# A minibinder against the chaperone SycN

The target was the type III secretion chaperone SycN from Oceanospirillales.

Target sequence: MRDIVASAVADFARTMDVDNLELPENGDAICFAFDTAGQFFIEYDDLGLYLCLAREVPEYDAAEKAATAFQLCHYKNSRKYDTQMAIKDGNQMILLAYLAQDQVTGPEVEAVLQHLVQLHDRVQG

Starting binder: RYKRRFGDGEAHLVTIPAGETYDEYKEKMTEYLGDIFSDEEIDDIAKKTYDPNYPLQFLYFDN

Modelled complex:
Amino acid sequence: MRDIVASAVADFARTMDVDNLELPENGDAICFAFDTAGQFFIEYDDLGLYLCLAREVPEYDAAEKAATAFQLCHYKNSRKYDTQMAIKDGNQMILLAYLAQDQVTGPEVEAVLQHLVQLHDRVQG
Amino acid sequence: RYKRRFGDGEAHLVTIPAGETYDEYKEKMTEYLGDIFSDEEIDDIAKKTYDPNYPLQFLYFDN
């Protein structure tokens, strides 16, 4: 598992012009801080890869944005990747997707990032 | 139930099952989101998202 994840993350990081990425040996999350997209976290377990994109949301607007995110991530809607949402501390919107081991590649990681970016953009309007 | 790390907290997957009445759905939503959102805000979210034919899943962070 670790070797598959390390290869996929290295390929992804190279696409993002990051050459010195080291995968933590203990499976701790890696964070890519993007200027516009948000903070992208990658974590793995024995079965697959967890991919999380976090953005700040104003507290006065958090309930409306949460309702929109619930609607966009709802089971009744067609989605490329199953996505879960959270609101942390009333001011961070978090969207998370999961890749099973056989889907873990650099191109798939990038595709998930773009999916999570598009969802966040739709929430923000 | 699973745990995910993001910063200092742990994430838990929450499911509100299909087939709840609106009042049951809103009560469960308040249980998980009431420390973040007011009753009026939860009422608005519940009205916009309620669908008894489908479960609702989301992540809840506790400290």

All structures and outcomes here were computed, and none was confirmed by experiment.

## The binder's first strand and its loops

The first mutant combined F6->H, E41->F, P55->W and Q57->T, and its predicted engagement with the target faded sharply relative to the starting design, which remained the baseline. F6 had rested against the target's F41 and C52, and E41 against target A63. P55 and Q57 had both met target Y75, with Q57 also hydrogen-bonding to it. The mutant could not be placed reliably on the target, so no single lost contact could be blamed.

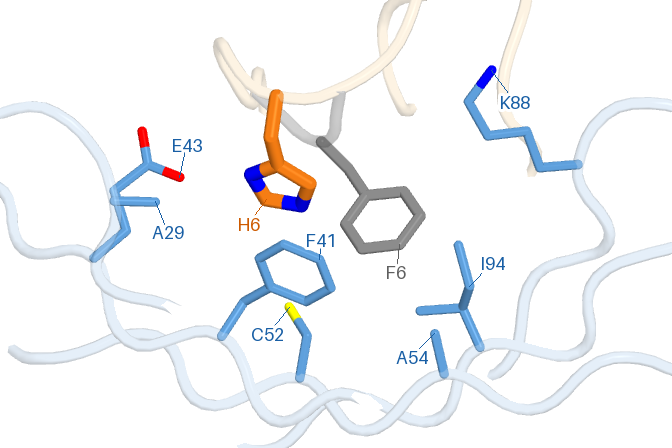
F6->H near target F41, E43 and C52, with the old side chain gray, the new one orange and target residues blue. In every panel, a dashed line is a polar contact in that particular model; the text goes by what most predictions agree on, which may be fewer bonds.

With R4->Y, F6->T, F37->L and F58->V included, the binder was expected to underperform the baseline by a wide margin. Tyrosine could not preserve R4's salt bridge to target D45. The other replacements shrank aromatic side chains, including F37 against the target's A62, A63, A66 and I87, and F58 against target F70. Lost charge pairing and hydrophobic surface were plausible causes, although no trustworthy complex emerged.

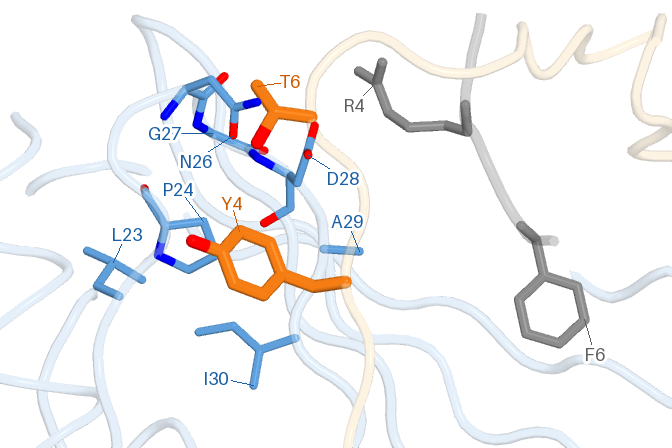
R4->Y and F6->T, overlaid on the baseline pose, with target N26, D28 and A29.

With G9->Y, Y54->R and P55->L, the binder was predicted to bind far less tightly. G9 had made no lasting contact, whereas Y54 had lain across the target's H74, Y75 and K76, with P55 also against target Y75. Disturbing this binder loop may have been costly, but the mutant's position was too uncertain to tell.

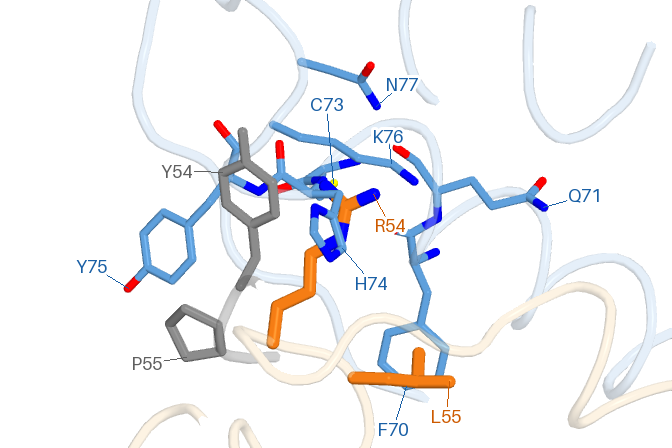
Y54->R and P55->L, overlaid on the baseline pose, beside target H74, Y75 and K76.

Modelled engagement fell steeply for the mutant carrying F37->Q, E41->S and F61->H. F37 and E41 had shared target A63, while F61 had covered the target's A86, K88 and I94. Both phenylalanines gave way to more polar residues, which presumably suited these largely nonpolar surfaces poorly. No dependable pose was found, and the starting design stayed as the baseline.

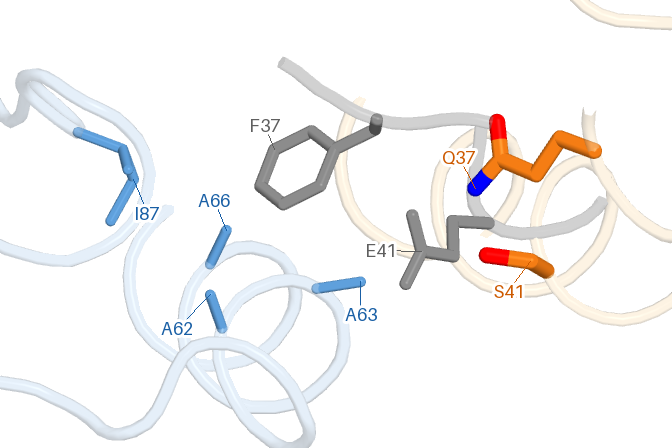
F37->Q and E41->S, overlaid on the baseline pose, near target A62, A63, A66 and I87.

## The binder's strands along the target's sheet

Given L59->F and Y60->M, the binder was expected to outbind the baseline, and both replacements were carried forward. F59 kept the leucine's backbone hydrogen bond to target M85 and its contacts with target Q84 and L96, though not with target A86. Neither residue at position 60 touched the target steadily. Elsewhere, R5 gained a backbone hydrogen bond to target E43. The larger ring may have filled the space over the sheet better, but its effect was not isolated.

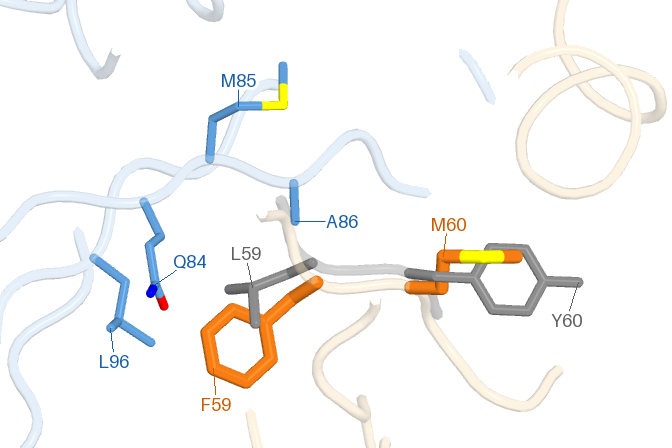
L59->F and Y60->M with target Q84, M85, A86 and L96.

With I36->A, E41->S and F61->V, the binder was predicted to hold the target less tightly, and the baseline stood. A36 only grazed the target, much as I36 had, and S41 kept little of the glutamate's contact with target A63. V61 made a backbone hydrogen bond to target I87 and still met target K88, but no longer reached target I94. The added backbone pairing apparently did not make up for the smaller side chains.

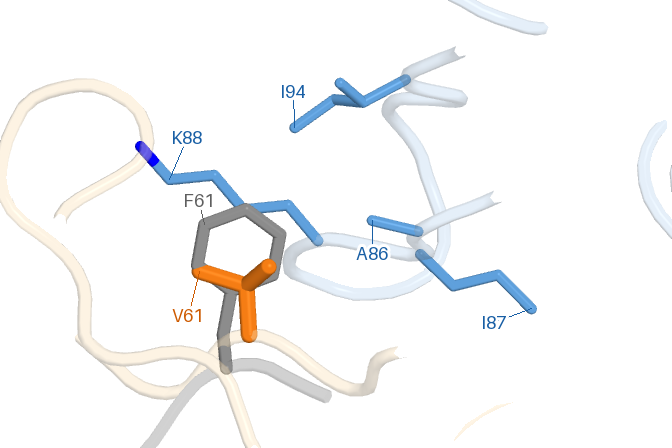
F61->V beside target A86, I87, K88 and I94.

Predicted engagement remained about steady with R5->Q, F6->E and F59->L, which were not adopted. Q5 lost the arginine's salt bridge to target D28, and E6 abandoned the target's C52 and L96, while L59 made the same contacts as F59. Binder Y2 came to rest on target Y50 and L96, and binder K3 formed a backbone hydrogen bond to target E43. The first strand thus seemed able to compensate by using other residues.

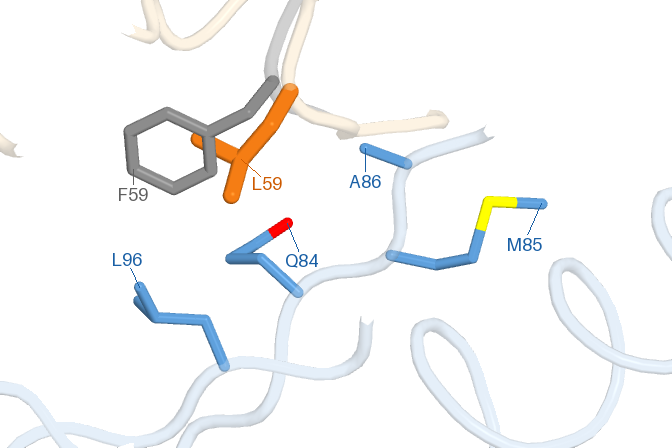
F59->L against target Q84, M85, A86 and L96.

With F6->L, G34->S, Y54->E and Q57->K included, the binder was predicted to outbind the baseline and took its place. L6 kept contact with target C52, exchanged target L96 for target Y50 and made a backbone hydrogen bond to target E43. S34 stayed off the interface. E54 still lay against the target's H74 and Y75, while K57 gave up the glutamine's hydrogen bonds to target Y75 and Q84. Those bonds were evidently dispensable here, perhaps offset by L33 and F58 newly reaching target I87.

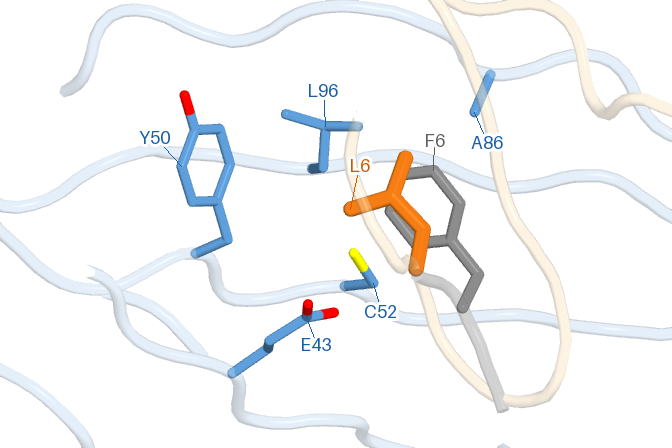
F6->L among target E43, Y50, C52 and L96.

## Binder loop residue 7, the helices and the third strand

With G7->L, H12->E and T49->I, the binder was computed to bind less tightly, so the mutant was set aside. Where glycine had only skimmed the surface, L7 met the target's F41, C52 and I94. I49 added target Q71 to the threonine's contacts with target A67 and F70, and position 12 remained out of contact. However, L6 lost its hold on target E43 and C52, and D8 lost a salt bridge to target K88. The gains at one position may have come at its neighbours' expense.

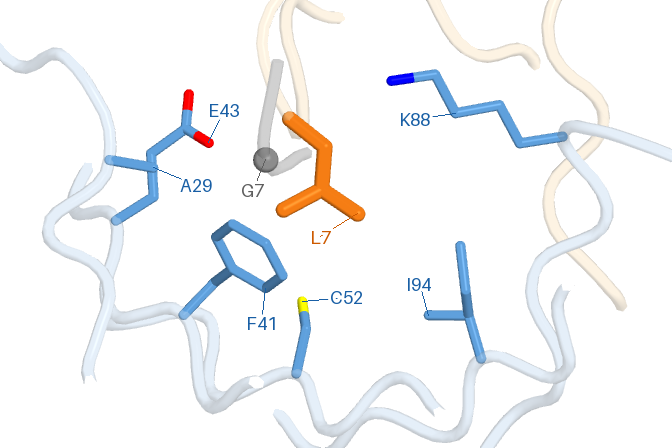
G7->L near target F41, E43, C52, K88 and I94.

The mutant with F58->Y and F61->Y showed a large drop in predicted engagement and was not kept. Y58 retained target F70 but lost target I87. Y61 still covered the target's K88 and I94 and added target A86, but lost the backbone hydrogen bond to target I87. Each replacement added only a hydroxyl, suggesting that at least one site had little room for it or could not offset the cost of burying it.

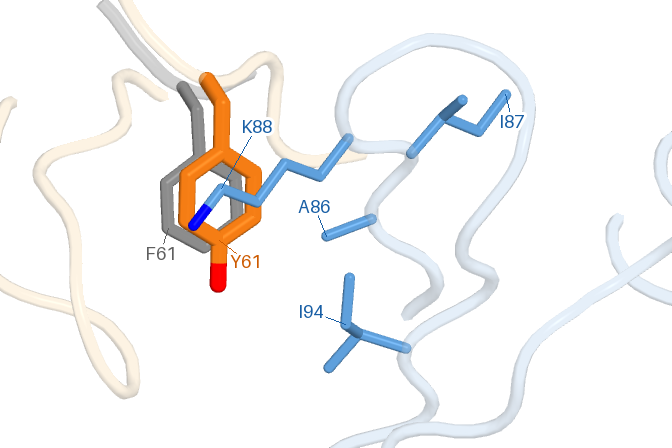
F61->Y with target A86, I87, K88 and I94.

Carrying R1->S, G7->L and D35->K, the binder was expected to bind better than the baseline, and all three replacements were retained. Positions 1 and 35 had no stable target contact before or after. This time L7 merely brushed target E43, and R4 lost some contact with target D45. The contacts did not explain the improvement.

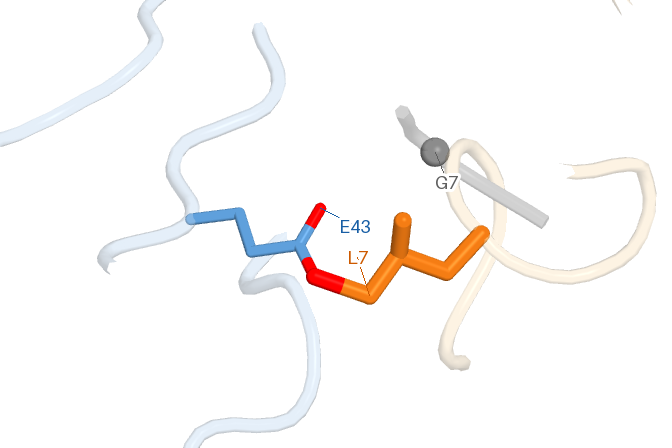
G7->L near target E43, with the old binder overlaid on the new pose.

With R5->M, F58->Y and F61->H, the binder was predicted to bind much less tightly, leaving the baseline unchanged. R5 had made only glancing contacts, whereas F58 had pressed against the target's F70 and I87, and F61 against its A86 and K88. The mutant had no reliable placement, but the result echoed the earlier losses when these rings became more polar.

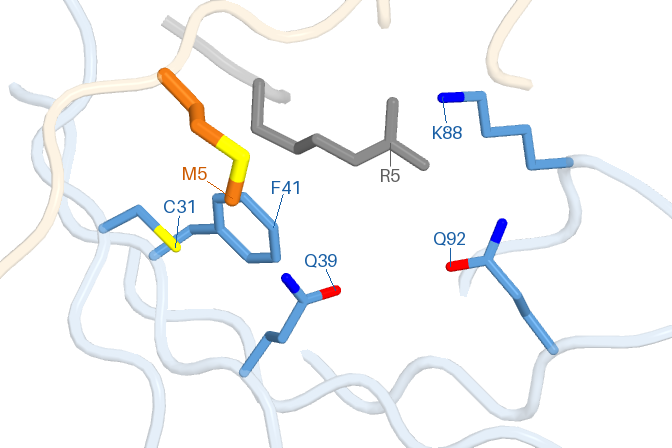
R5->M, overlaid on the baseline pose, near target C31, Q39 and F41.

Predicted engagement intensified with D8->G, I36->Q and T49->I, and this mutant became the baseline. Position 8 had no steady contact in either form. Q36 settled against target I87, which the isoleucine had only grazed. I49 kept the target's A67 and F70 and added a backbone hydrogen bond to target H74. Meanwhile, L7 engaged target E43 and C52, and L33 regained target F70. Glycine may have freed the loop to seat L7, although the three effects could not be separated.

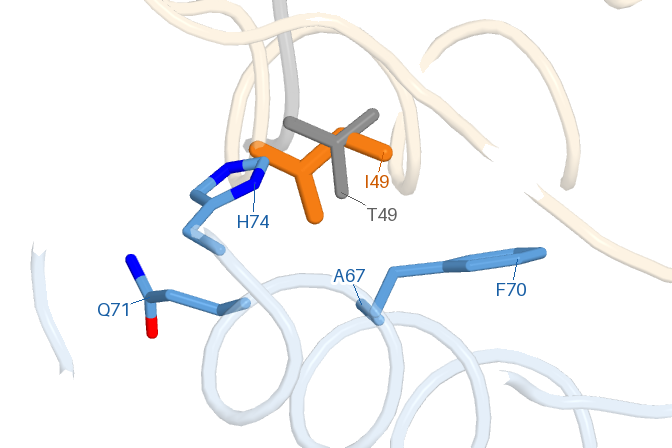
T49->I against target A67, F70, Q71 and H74.

## The binder loop facing target H74, Y75 and K76

With E54->D and P55->M included, the binder was expected to fall far short of the baseline, and neither was kept. E54 had spanned the target's H74, Y75 and K76, hydrogen-bonding to the backbone of the latter two. D54 bonded to target H74 instead and lost target K76, while M55 lost the proline's contact with target Y75. Aspartate may have been too short, or the loop may have needed proline's rigidity.

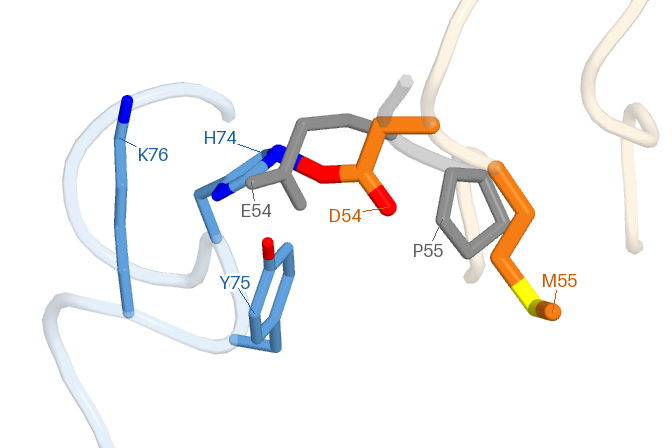
E54->D and P55->M beside target H74, Y75 and K76.

With H12->E and N53->D, the binder was predicted to bind more tightly and became the baseline. Neither position touched the target steadily before or after, and F37 lost contact with target A66. Both replacements added negative charge, but the contacts offered no reason for the gain.

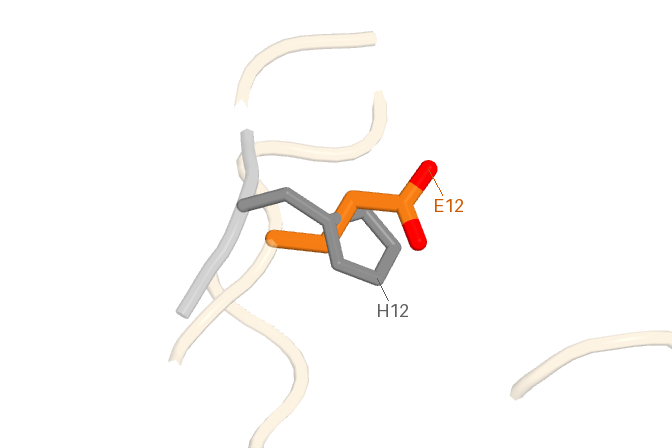
H12->E, with no target residue close enough to be drawn.

Computed engagement faded greatly with E41->K and P55->Y, so the baseline stood. The first replacement reversed a charge beside target A63, and the second put a bulky aromatic where proline had met target Y75. No credible pose resulted. Both positions had also been changed in earlier unfavorable mutants, so either could have been responsible.

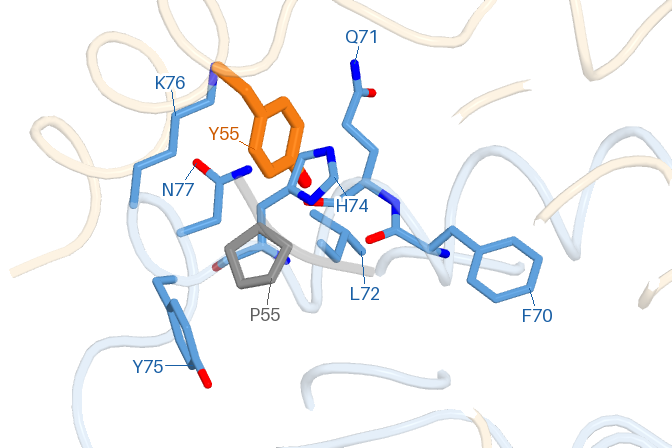
P55->Y, overlaid on the baseline pose, near target H74, Y75 and K76.

Given L6->S, L33->M, E54->I and M60->L, the binder was expected to underperform the baseline severely, and the mutant was dropped. S6 traded contact with target Y50 for hydrogen bonds to target E43. M33 added target I87, and L60 kept it. I54 still lay across the target's H74, Y75 and K76, but its nonpolar side chain could not bond to their backbone. R4 also lost its salt bridge to target D45, and K48 its hydrogen bond to target T68. These polar losses may have outweighed the added packing.

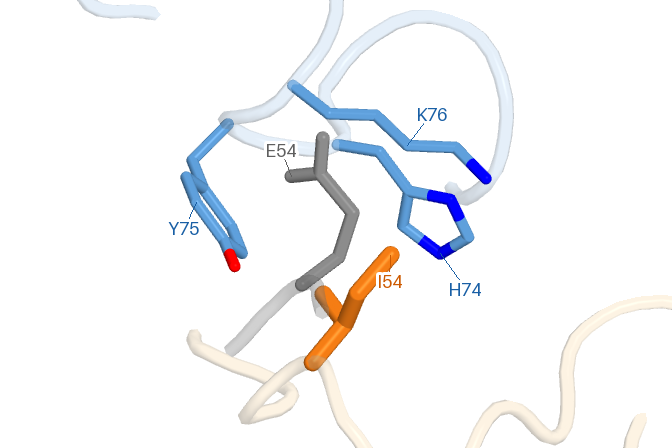
E54->I with target H74, Y75 and K76.

## The interface as a whole

The best design was the baseline reached with H12->E and N53->D. It was predicted to bind far better than the starting design, with a confidently modelled interface.

Final binder: SYKRRLLGGEAELVTIPAGETYDEYKEKMTEYLSKQFSDEEIDDIAKKIYDPDEPLKFFMFDN

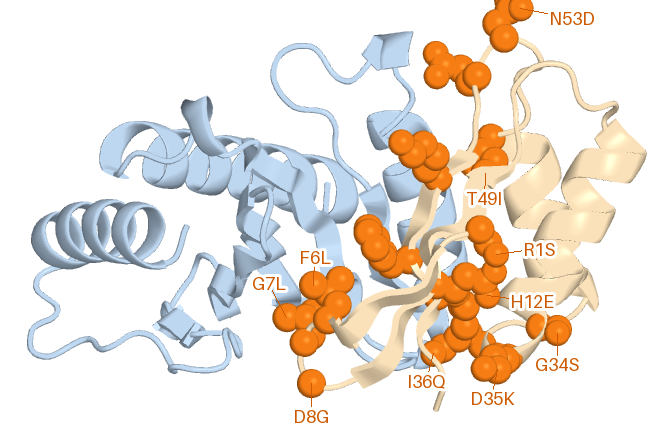
The final complex, with the target pale blue, the binder pale orange and side chains that differ from the start as orange spheres.

The predictions favored a binder whose third strand paired with the target's M85 and I87 through the backbone of F59 and F61. Phenylalanine was preferred at binder positions 58 and 61, where every smaller or more polar replacement came in a less favorable mutant. Position 59 accepted either leucine or phenylalanine. Alongside this strand, binder L33, F37, I45, I49, L56 and F58 covered the target's helical patch of A62, A63, A67 and F70, a surface suited to hydrophobic side chains.

Around that core, the predictions favored salt bridges from binder R4 to target D45 and from binder D51 to target K76. They also favored a glutamate at binder position 54 that reached the target's backbone, followed by a proline against target Y75. Binder L6 and L7 covered the target's F41, Y50, C52 and I94, although this region rearranged readily and once tolerated glutamate at position 6.

Replacements always came in groups, and G7->L, H12->E and T49->I each appeared in both better and worse mutants, so preferences at single positions remained inferences. Within that limit, the predictions argued against replacing binder F37, E41 or P55, against aspartate, isoleucine or arginine at position 54, and against shrinking F58 or F61 or making them more polar.